Q: The target is a cytosolic protein from Bacillales, with this sequence: MDHANIGDFTKNPKTGEISKMSGGGHGQDNINFLEKNGIEYNIEKTYSNGVRVGNVPEHKSKGKRTGTGQAWFPENWTKEEIGRAGDYVANMSAHKDIADGITIFGEYNGVRVGVIKTNGEIGTIFPDNMIQP

The starting antibody Fv is: VH: EVQLVQSGAEVKKPGSSVKVSCKASGGIFKVFRISWVRQAPGQGLEWMGVINVLSGYTNYAQKFQGRVTITADESTSTAYMELSSLRSEDTAVYYCARMKPGYNVLESWGQGTLVTVSS VL: NFMLTQPHSVSESPGKTVTISCTRSSGSIEGNTVQWYQQRPGSAPTTVIYESSKRPSGVPDRFSGSIDSSSNSASLTISGLKTEDEADYYCQSYDSSLRSLVFGGGTKLTVL

A model of the two together, with the target as the first chain:
């Protein structure tokens, strides 16, 4: 849940200070954390349903540094709403036979939500950065 | 509401330097990104560079690399732009502007500072 | 690196509609937002469009922005032209690889 909402960050081993975003971070709490820590992010597009896509130039993952590789749920989605979206998509009947590590999609409250399972449980929850209703 | 107030007009000789100030009020200056943009008489807008106040990160347009220094002083909520080795072509109005968080748009602009470089 | 190209000037009568184009020289305009600024003589610029099509609070709905992927361009459209709309207009995008802002050359709008 905190992976999908706030996201993951590295730290400078000598100072203990927050360094680079390394994964997840699809909730408004991620954006709030980036701003609090002076970490640049760019919103390149906002879909009509409120999903925001963009990048984090100092992200550890190259694909998230430019363009629209990073996606954020609508601002008003809480950590709990993100969790409910993940549960809904993971439990759709069309997805019962899908293996771990495969991205599955569903629509929850007007948002196209992606889920990846790990060990039969929800591992990753994110909004689709390319397709929204 | 964020407001930006710049220092007054300056007349400079070629080869000298100028330092323009940009004092912010409203908002939390510590987390601002401040861009500097200039406009020569009758010409368009030209981006010079940016500072992230919290991290101290700066980035300058290639044209100004080596001549421009952008700094910030949190204690006075003031950003500065210093341009060295002035030439007549540097005659322009210099603007500071605060970038909207998360967006690459300049949402609050200072009133501009005319810098005239003449021999 | 890319450039944004605008017409040098456009003109139109009060009450009519004008469109100002902004063409990106390389890379796709899709997924790269375009901002629009209005600058009246003697004044600092003000934002009239951001994220290609959104209006800041206080900007009239007769200002609209759009993207055309086939021509790799953005447009600022002003309907119901008023004499107060006479100004210079600049488009702007962000170059994420250089982490820098890029402005178009500007368009002088004359309202006759």
């Amino acid at each position: 849940m905190d992976h999908a909402n706030i996201g993951d960050f590295t730290k400078n081993p000598k100072t203990g200070e927050i360094s680079k975003m390394s994964g997840g971070g699809h909730g408004q709490d991620n954006i709030n954390f980036l701003e609090k820590n002076g970490i640049e992010y760019n919103i390149e597009k906002t879909y009509s349903n409120g999903v925001r896509v963009g990048n984090v130039p100092e992200h550890k993952s190259k694909g998230k540094r430019t363009g629209t590789g990073q996606a954020w749920f609508p601002e008003n989605w809480t950590k709990e709403e993100i969790g409910r979206a993940g549960d809904y998509v993971a439990n759709m009947s069309a997805h019962k036979d899908i293996a771990d590590g495969i991205t599955i999609f569903g629509e929850y409250n007007g948002v196209r939500v992606g889920v990846i399972k790990t060990n039969g449980e929800i591992g990753t929850i994110f909004p689709d950065n390319m397709i929204q209703p | 509401e964020v407001q930006l107030v710049q220092s007054g007009a300056e007349v400079k000789k070629p080869g000298s330097s100028v330092k323009v100030s940009c004092k912010a009020s409203g908002g939390i200056f510590k987390v601002f990104r401040i861009s500097w943009v200039r406009q020569a008489p009758g010409q368009g807008l030209e981006w010079m560079g940016v500072i992230n106040v919290l991290s101290g990160y700066t980035n300058y347009a290639q044209k100004f690399q080596g001549r421009v220094t952008i700094t910030a002083d949190e204690s006075t909520s003031t950003a500065y732009m210093e341009l060295s080795s002035l030439r007549s072509e540097d005659t322009a109005v210099y603007y500071c502007a605060r970038m909207k968080p998360g967006y690459n748009v300049l949402e609050s602009w200072g009133q501009g500072t005319l810098v005239t470089v003449s021999s | 690196n890319f450039m944004l190209t605008q017409p040098h000037s456009v003109s139109e009568s009060p009450g009519k509609t004008v469109t100002i184009s902004c063409t990106r020289s390389s890379g796709s305009i899709e997924g790269n937002t375009v901002q629009w600024y209005q600058q009246r003589p003697g004044s600092a610029p003000t934002t009239v469009i951001y994220e290609s099509s959104k209006r800041p609070s206080g900007v009239p709905d007769r200002f609209s922005g759009s993207i055309d992927s086939s021509s790799n361009s953005a447009s600022l459209t002003i309907s119901g032209l008023k004499t107060e709309d006479e100004a210079d207009y600049y488009c702007q995008s962000y170059d994420s690889s250089l982490r820098s802002l890029v402005f178009g050359g500007g368009t002088k709008l004359t309202v006759l």

A: Every structure and every effect on binding described here is a computational prediction, not a measurement.

Q: Number each chain sequentially, with H: for heavy, L: for light and no prefix for the target. Would changing L:glutamate 30 to glycine disrupt binding?

A: No, it enhances predicted binding, and this design becomes the running best. Neither residue makes steady contact with the target from this spot in CDR-L1, so the contacts don't explain the gain.

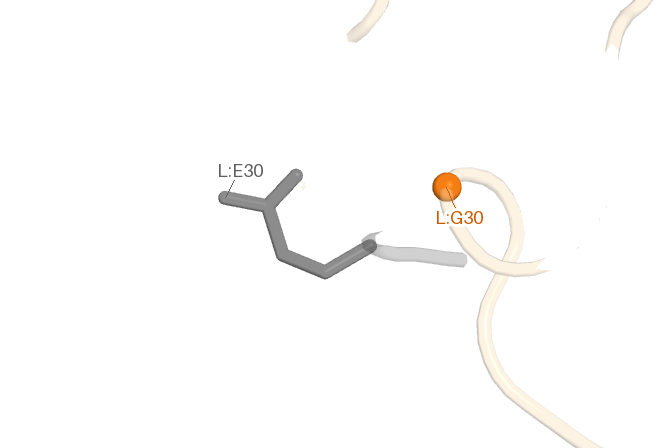
L:glutamate 30 to glycine, with the old residue gray and the new one orange; target residues, blue in close-ups, are too distant to appear here. Dashes in these pictures mark polar contacts in a single prediction; only those that persist from model to model count as bonds in the text.

Q: Suppose H:arginine 33 to histidine and L:asparagine 32 to histidine were both present. Would this be a poorer binder?

A: Yes, a far poorer one in the prediction. In the running best, H:Arg33 in CDR-H1 forms a salt bridge with Glu40, and L:Asn32 hydrogen-bonds to Glu44. The variant cannot be placed reliably on the target. Histidine, shorter than arginine and mostly neutral, probably replaces that salt bridge poorly, but either substitution could be responsible.

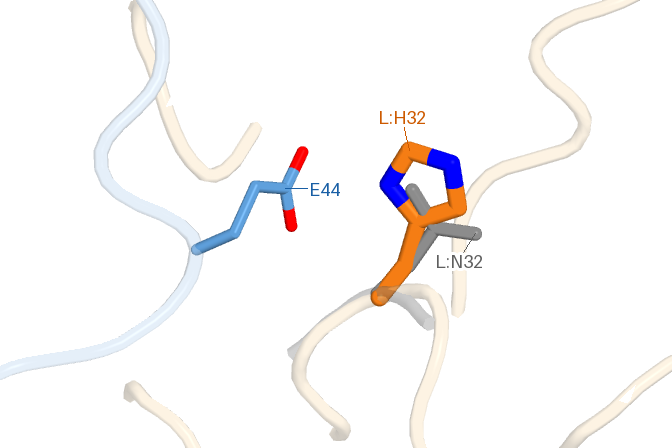
L:asparagine 32 to histidine near Glu44, overlaid on the earlier design's pose.

Q: Could H:proline 101 to arginine weaken the interaction?

A: Yes, it is predicted to weaken it greatly. H:Pro101 in CDR-H3 rests against Glu35 in a target helix, while the arginine design has no dependable binding mode. A nearby glutamate might seem inviting, but this site may not accommodate a long, charged side chain.

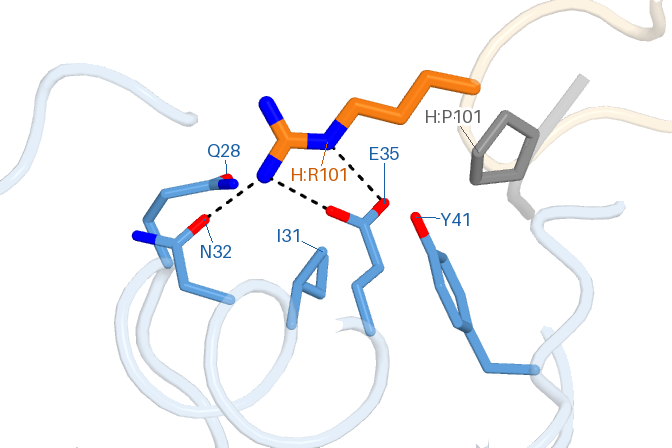
H:proline 101 to arginine, with Gln28, Ile31, Asn32, Glu35 and Tyr41 of the target.

Q: Is the L:asparagine 32 to leucine variant predicted to strengthen or weaken binding?

A: It is predicted to weaken it. Leucine's side chain cannot make the hydrogen bond to Glu44 and finds no lasting contact instead. The H:Arg33 salt bridge to Glu40 also goes, as do backbone-involving hydrogen bonds from L:Thr33 to Glu44 and L:Glu51 to Thr46. A hydrophobic residue seems ill suited beside this acidic group.

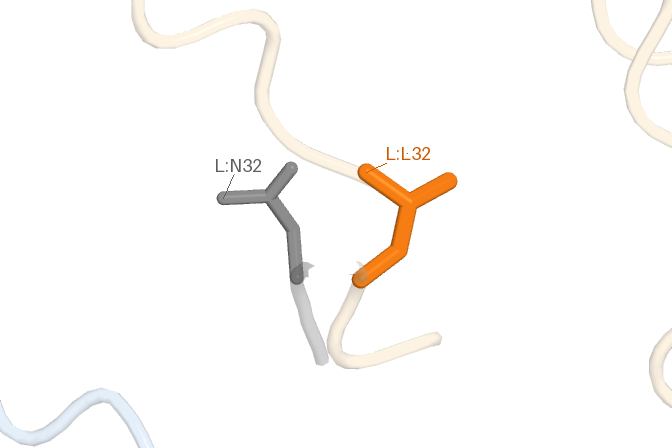
L:asparagine 32 to leucine, with the old binder overlaid on the new pose and no target residue near enough to draw.

Q: Would L:asparagine 32 to serine disrupt binding?

A: No, predicted binding looks undisturbed, and the running best keeps asparagine. Serine's hydroxyl preserves the hydrogen bond to Glu44, suggesting that a small polar residue suffices, and L:Tyr94 gains contact with Asn42. The same L:Thr33 and L:Glu51 bonds disappear as with leucine, so they seem dispensable.

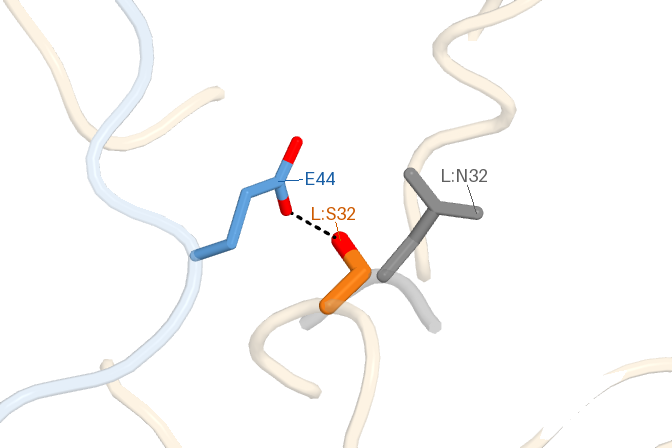
L:asparagine 32 to serine, beside Glu44.

Q: Suppose H:proline 101 to tyrosine were present. Would the antibody become a poorer binder?

A: No, it is predicted to be a better one, and it becomes the running best. Where proline meets only Glu35, tyrosine lies against Glu35, Gly38, Glu40 and Tyr41. H:Asn52 gains a hydrogen bond to Glu40, H:Gly102 gains a backbone bond with Tyr41, and L:Tyr94 meets Asn42. Meanwhile, L:Thr33 loses its hold on Glu44, and L:Glu51 its bond to the Thr46 backbone. The broad, uncharged ring probably covers surface that proline leaves open.

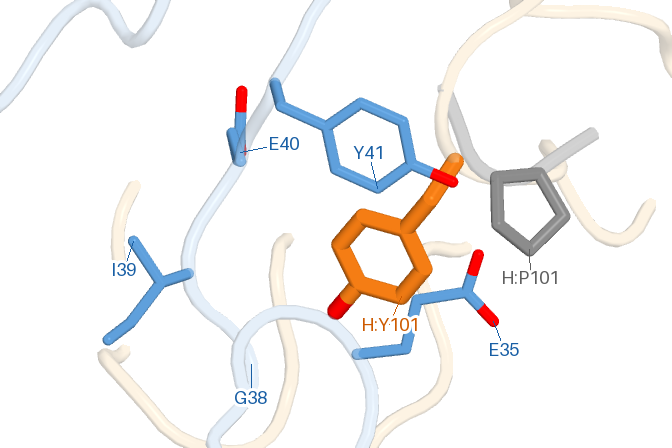
H:proline 101 to tyrosine, with Glu35 and Gly38 through Tyr41.

Q: Could L:glycine 30 to serine, together with L:serine 96 to tyrosine, weaken the interaction?

A: Unlikely; it is expected to stay similar, and neither substitution is kept. L:Gly30 now grazes Glu44, while serine there has no steady contact. In CDR-L3, L:Tyr96 trades serine's hydrogen bond to Glu44 for packing against Asn42 and Glu44. L:Asn32 also loses its Glu44 bond, and L:Tyr94 its Asn42 contact. Gains and losses may roughly cancel.

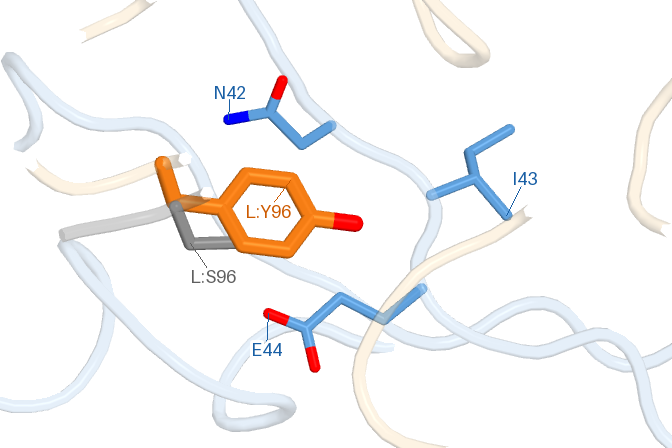
L:serine 96 to tyrosine, with Asn42, Ile43 and Glu44.

Q: Is H:glycine 102 to histidine predicted to strengthen or weaken binding?

A: It is predicted to weaken it severely. H:Gly102 pairs its backbone with those of Tyr41 and Ile43, along a target strand. With histidine, no convincing complex emerges. Such a close backbone approach probably leaves little room for a side chain.

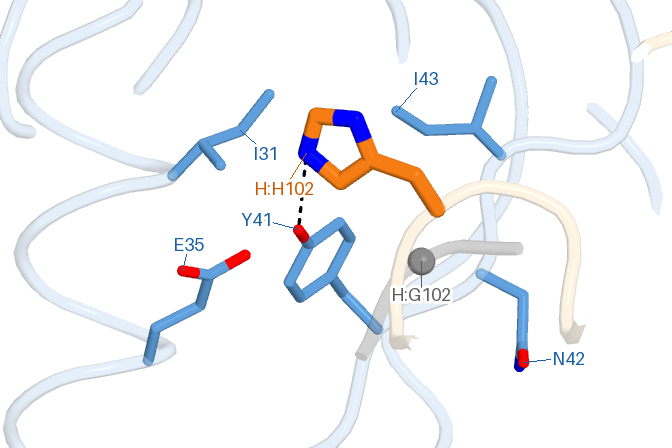
H:glycine 102 to histidine, with Ile31, Glu35 and Tyr41 through Ile43.

Q: Would L:glycine 31 to serine disrupt binding?

A: Yes, modelled binding is badly disrupted. L:Gly31 in CDR-L1 only brushes Glu44, and serine brushes Glu44 and Lys45, yet the antibody shifts and H:Leu54 loses contact with Asn37. These faint contacts explain little; glycine may allow a loop shape that serine disfavors.

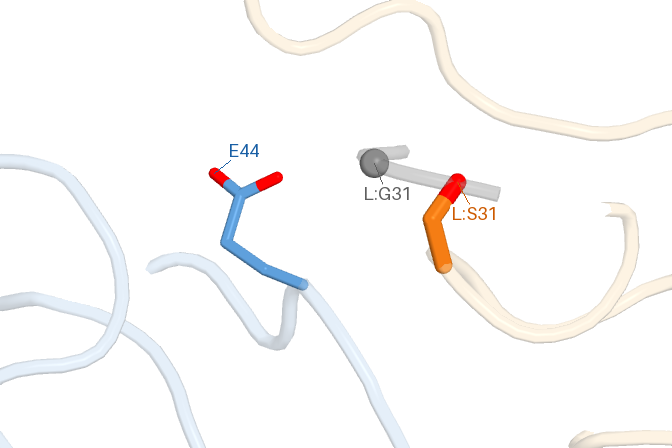
L:glycine 31 to serine, near Glu44.

Q: Suppose H:asparagine 104 to leucine came with L:asparagine 32 to tyrosine. Would that make a poorer binder?

A: Yes, a much poorer one is predicted. H:Asn104 in CDR-H3 hydrogen-bonds to Asn42, and L:Asn32 to Glu44, whereas the variant has no trustworthy placement. Bulkier, less polar residues plausibly fit this polar strand badly, though their separate effects are unknown.

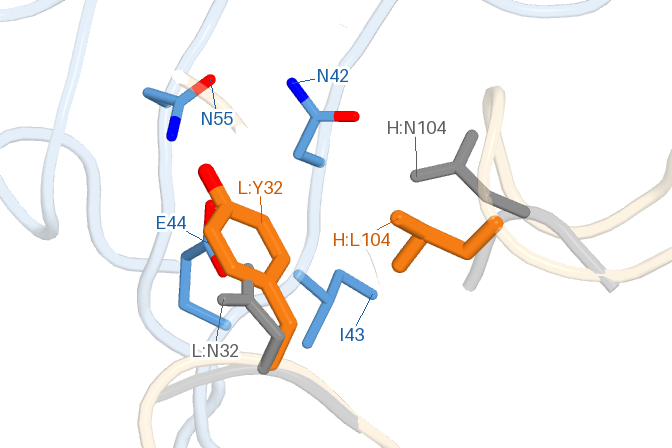
L:asparagine 32 to tyrosine and H:asparagine 104 to leucine, overlaid on the earlier design's pose, with Asn42, Ile43, Glu44 and Asn55.

Q: Could H:asparagine 52 to serine weaken the interaction?

A: Yes, a large weakening is expected. H:Asn52 in CDR-H2 hydrogen-bonds to the Gly38 backbone and to Glu40 in a target loop. The serine design yields no reliable complex. Although polar, serine may be too short to bridge those partners.

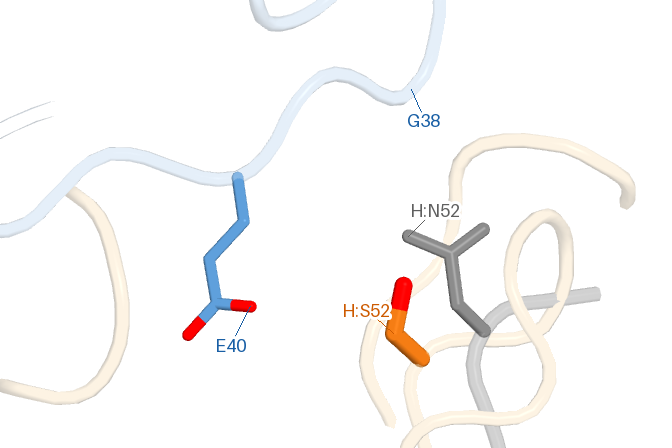
H:asparagine 52 to serine, with Gly38 and Glu40.

Q: Is the H:asparagine 52 to alanine variant predicted to bind more strongly or more weakly?

A: Far more weakly, by the prediction. Its position on the target is uncertain, and alanine's methyl group cannot hydrogen-bond to Gly38 or Glu40, which likely accounts for the drop.

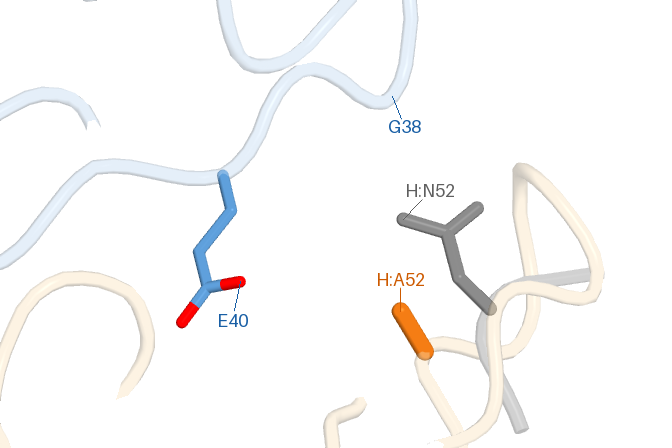
H:asparagine 52 to alanine, with Gly38 and Glu40.

Q: Would H:asparagine 52 to leucine disrupt binding?

A: Yes, computed binding is severely disrupted, again without a credible bound arrangement. Leucine is close to asparagine in size but nonpolar. Taken with serine and alanine, this suggests the site needs both the amide's reach and its hydrogen bonding.

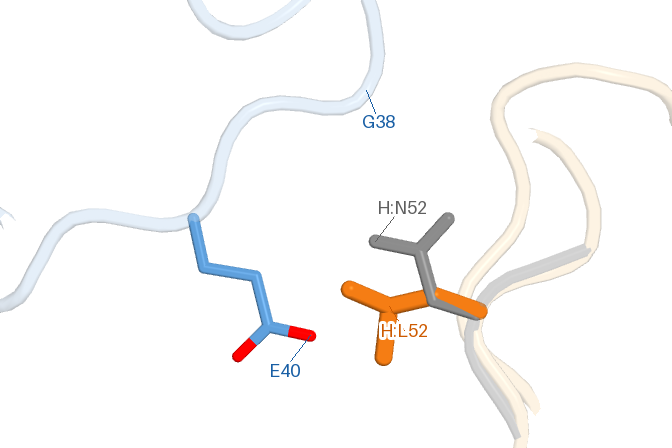
H:asparagine 52 to leucine, overlaid on the earlier design's pose, with Gly38 and Glu40.

Q: Suppose L:tyrosine 94 to phenylalanine were present. Would the binder be poorer?

A: Yes, it is predicted to be far poorer. In the running best, L:Tyr94 in CDR-L3 leans on Asn42; the variant cannot be positioned with confidence. Phenylalanine keeps the ring, so that contact doesn't explain the loss. The tyrosine does hydrogen-bond to Glu40 in the starting design, hinting that its hydroxyl matters.

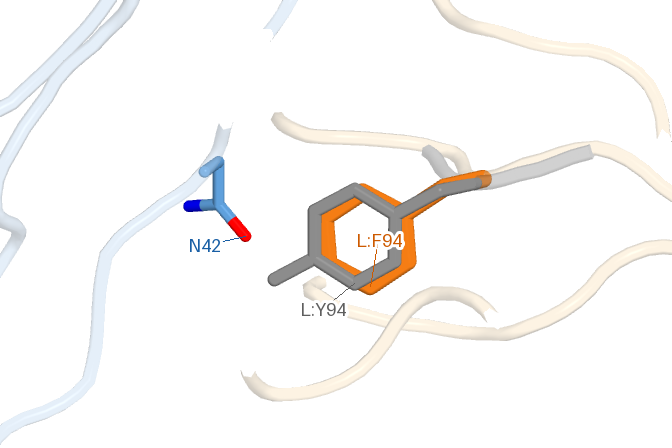
L:tyrosine 94 to phenylalanine beside Asn42, overlaid on the earlier design's pose.

Q: Could H:isoleucine 28 to threonine, with L:threonine 33 to valine, weaken the interaction?

A: Unlikely; the pair is predicted to strengthen it, and both enter the running best. Neither H:Ile28 nor H:Thr28 in CDR-H1 steadily touches the target, and L:Val33 skims Ile43 and Glu44 as threonine does. H:Leu54 loses contact with Asn37, and hydrogen bonds from L:Asn32 to Glu44 and L:Glu51 to Thr46 disappear. The contacts don't account for the improvement, and neither substitution can be credited alone.

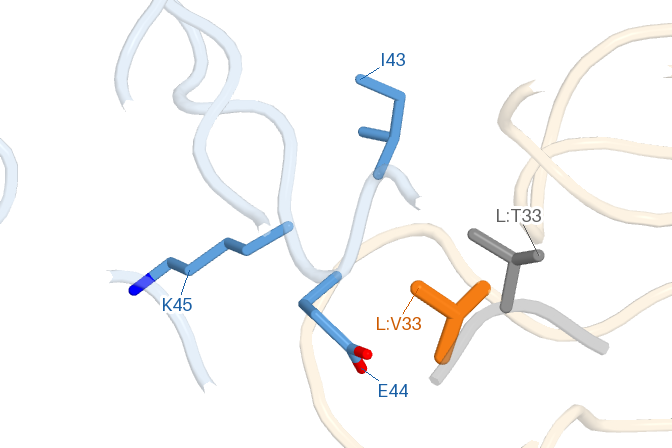
L:threonine 33 to valine, with Ile43, Glu44 and Lys45.

Q: Is H:tyrosine 101 to glutamate, with L:serine 96 to asparagine, predicted to strengthen or weaken binding?

A: The pair is predicted to weaken it greatly. H:Glu101 still meets Glu35 and Tyr41 but gives up the ring's contacts with Gly38, Ile39 and Glu40. L:Asn96 loses serine's hydrogen bond to Glu44 and only grazes Asn42, Glu44 and Asn55. The antibody shifts, losing H:Arg33 packing and the H:Asn52 bond at Glu40, plus L:Arg99 contact with Pro57. Repulsion from Glu35 and Glu40 is plausible, though the glutamate's effect is not isolated.

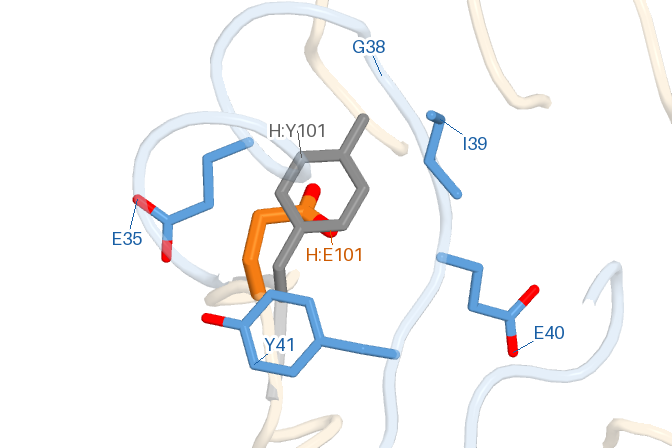
H:tyrosine 101 to glutamate, with Glu35 and Gly38 through Tyr41.

Q: Which design is best overall?

A: The one combining L:glutamate 30 to glycine, H:proline 101 to tyrosine, H:isoleucine 28 to threonine and L:threonine 33 to valine. Its predicted binding is far better than the starting design's, and its interface is modelled with confidence.

Its sequence is: VH: EVQLVQSGAEVKKPGSSVKVSCKASGGTFKVFRISWVRQAPGQGLEWMGVINVLSGYTNYAQKFQGRVTITADESTSTAYMELSSLRSEDTAVYYCARMKYGYNVLESWGQGTLVTVSS VL: NFMLTQPHSVSESPGKTVTISCTRSSGSIGGNVVQWYQQRPGSAPTTVIYESSKRPSGVPDRFSGSIDSSSNSASLTISGLKTEDEADYYCQSYDSSLRSLVFGGGTKLTVL

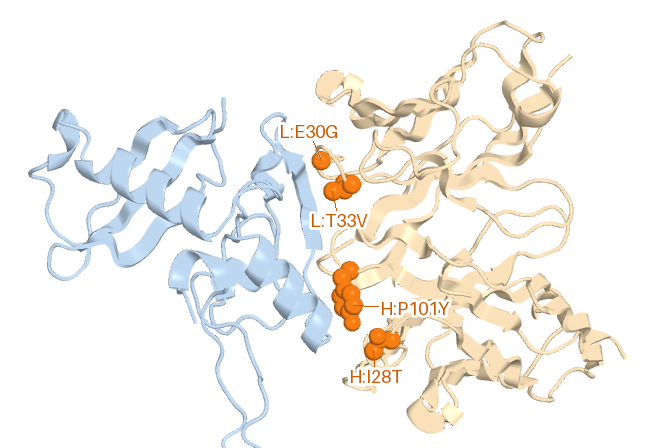
The final complex, with the target pale blue, the binder pale orange and side chains that differ from the start as orange spheres.

Q: What does this target want from a binder?

A: The predictions favor a close fit along the acidic stretch from Glu35 to Glu44. In CDR-H3, that means aromatic H:Tyr101 across the helix and loop, tiny H:Gly102 for backbone pairing, H:Tyr103 against Ile43 and polar H:Asn104 at Asn42. Positive charges sit where they form salt bridges: H:Arg33 with Glu40, and L:Arg99 with Glu40 and Glu58. The H:Asn52 amide bridges Gly38 and Glu40, L:Tyr94 rests on Asn42, and L:Ser96 hydrogen-bonds to Glu44.

They also favor keeping L:Gly31 and a small polar residue at L:32, even though neither makes a firm contact in the final design. They disfavor charge at H:101, bulk at H:102, shorter or nonpolar replacements for H:Asn52, and removing the hydroxyl of L:Tyr94.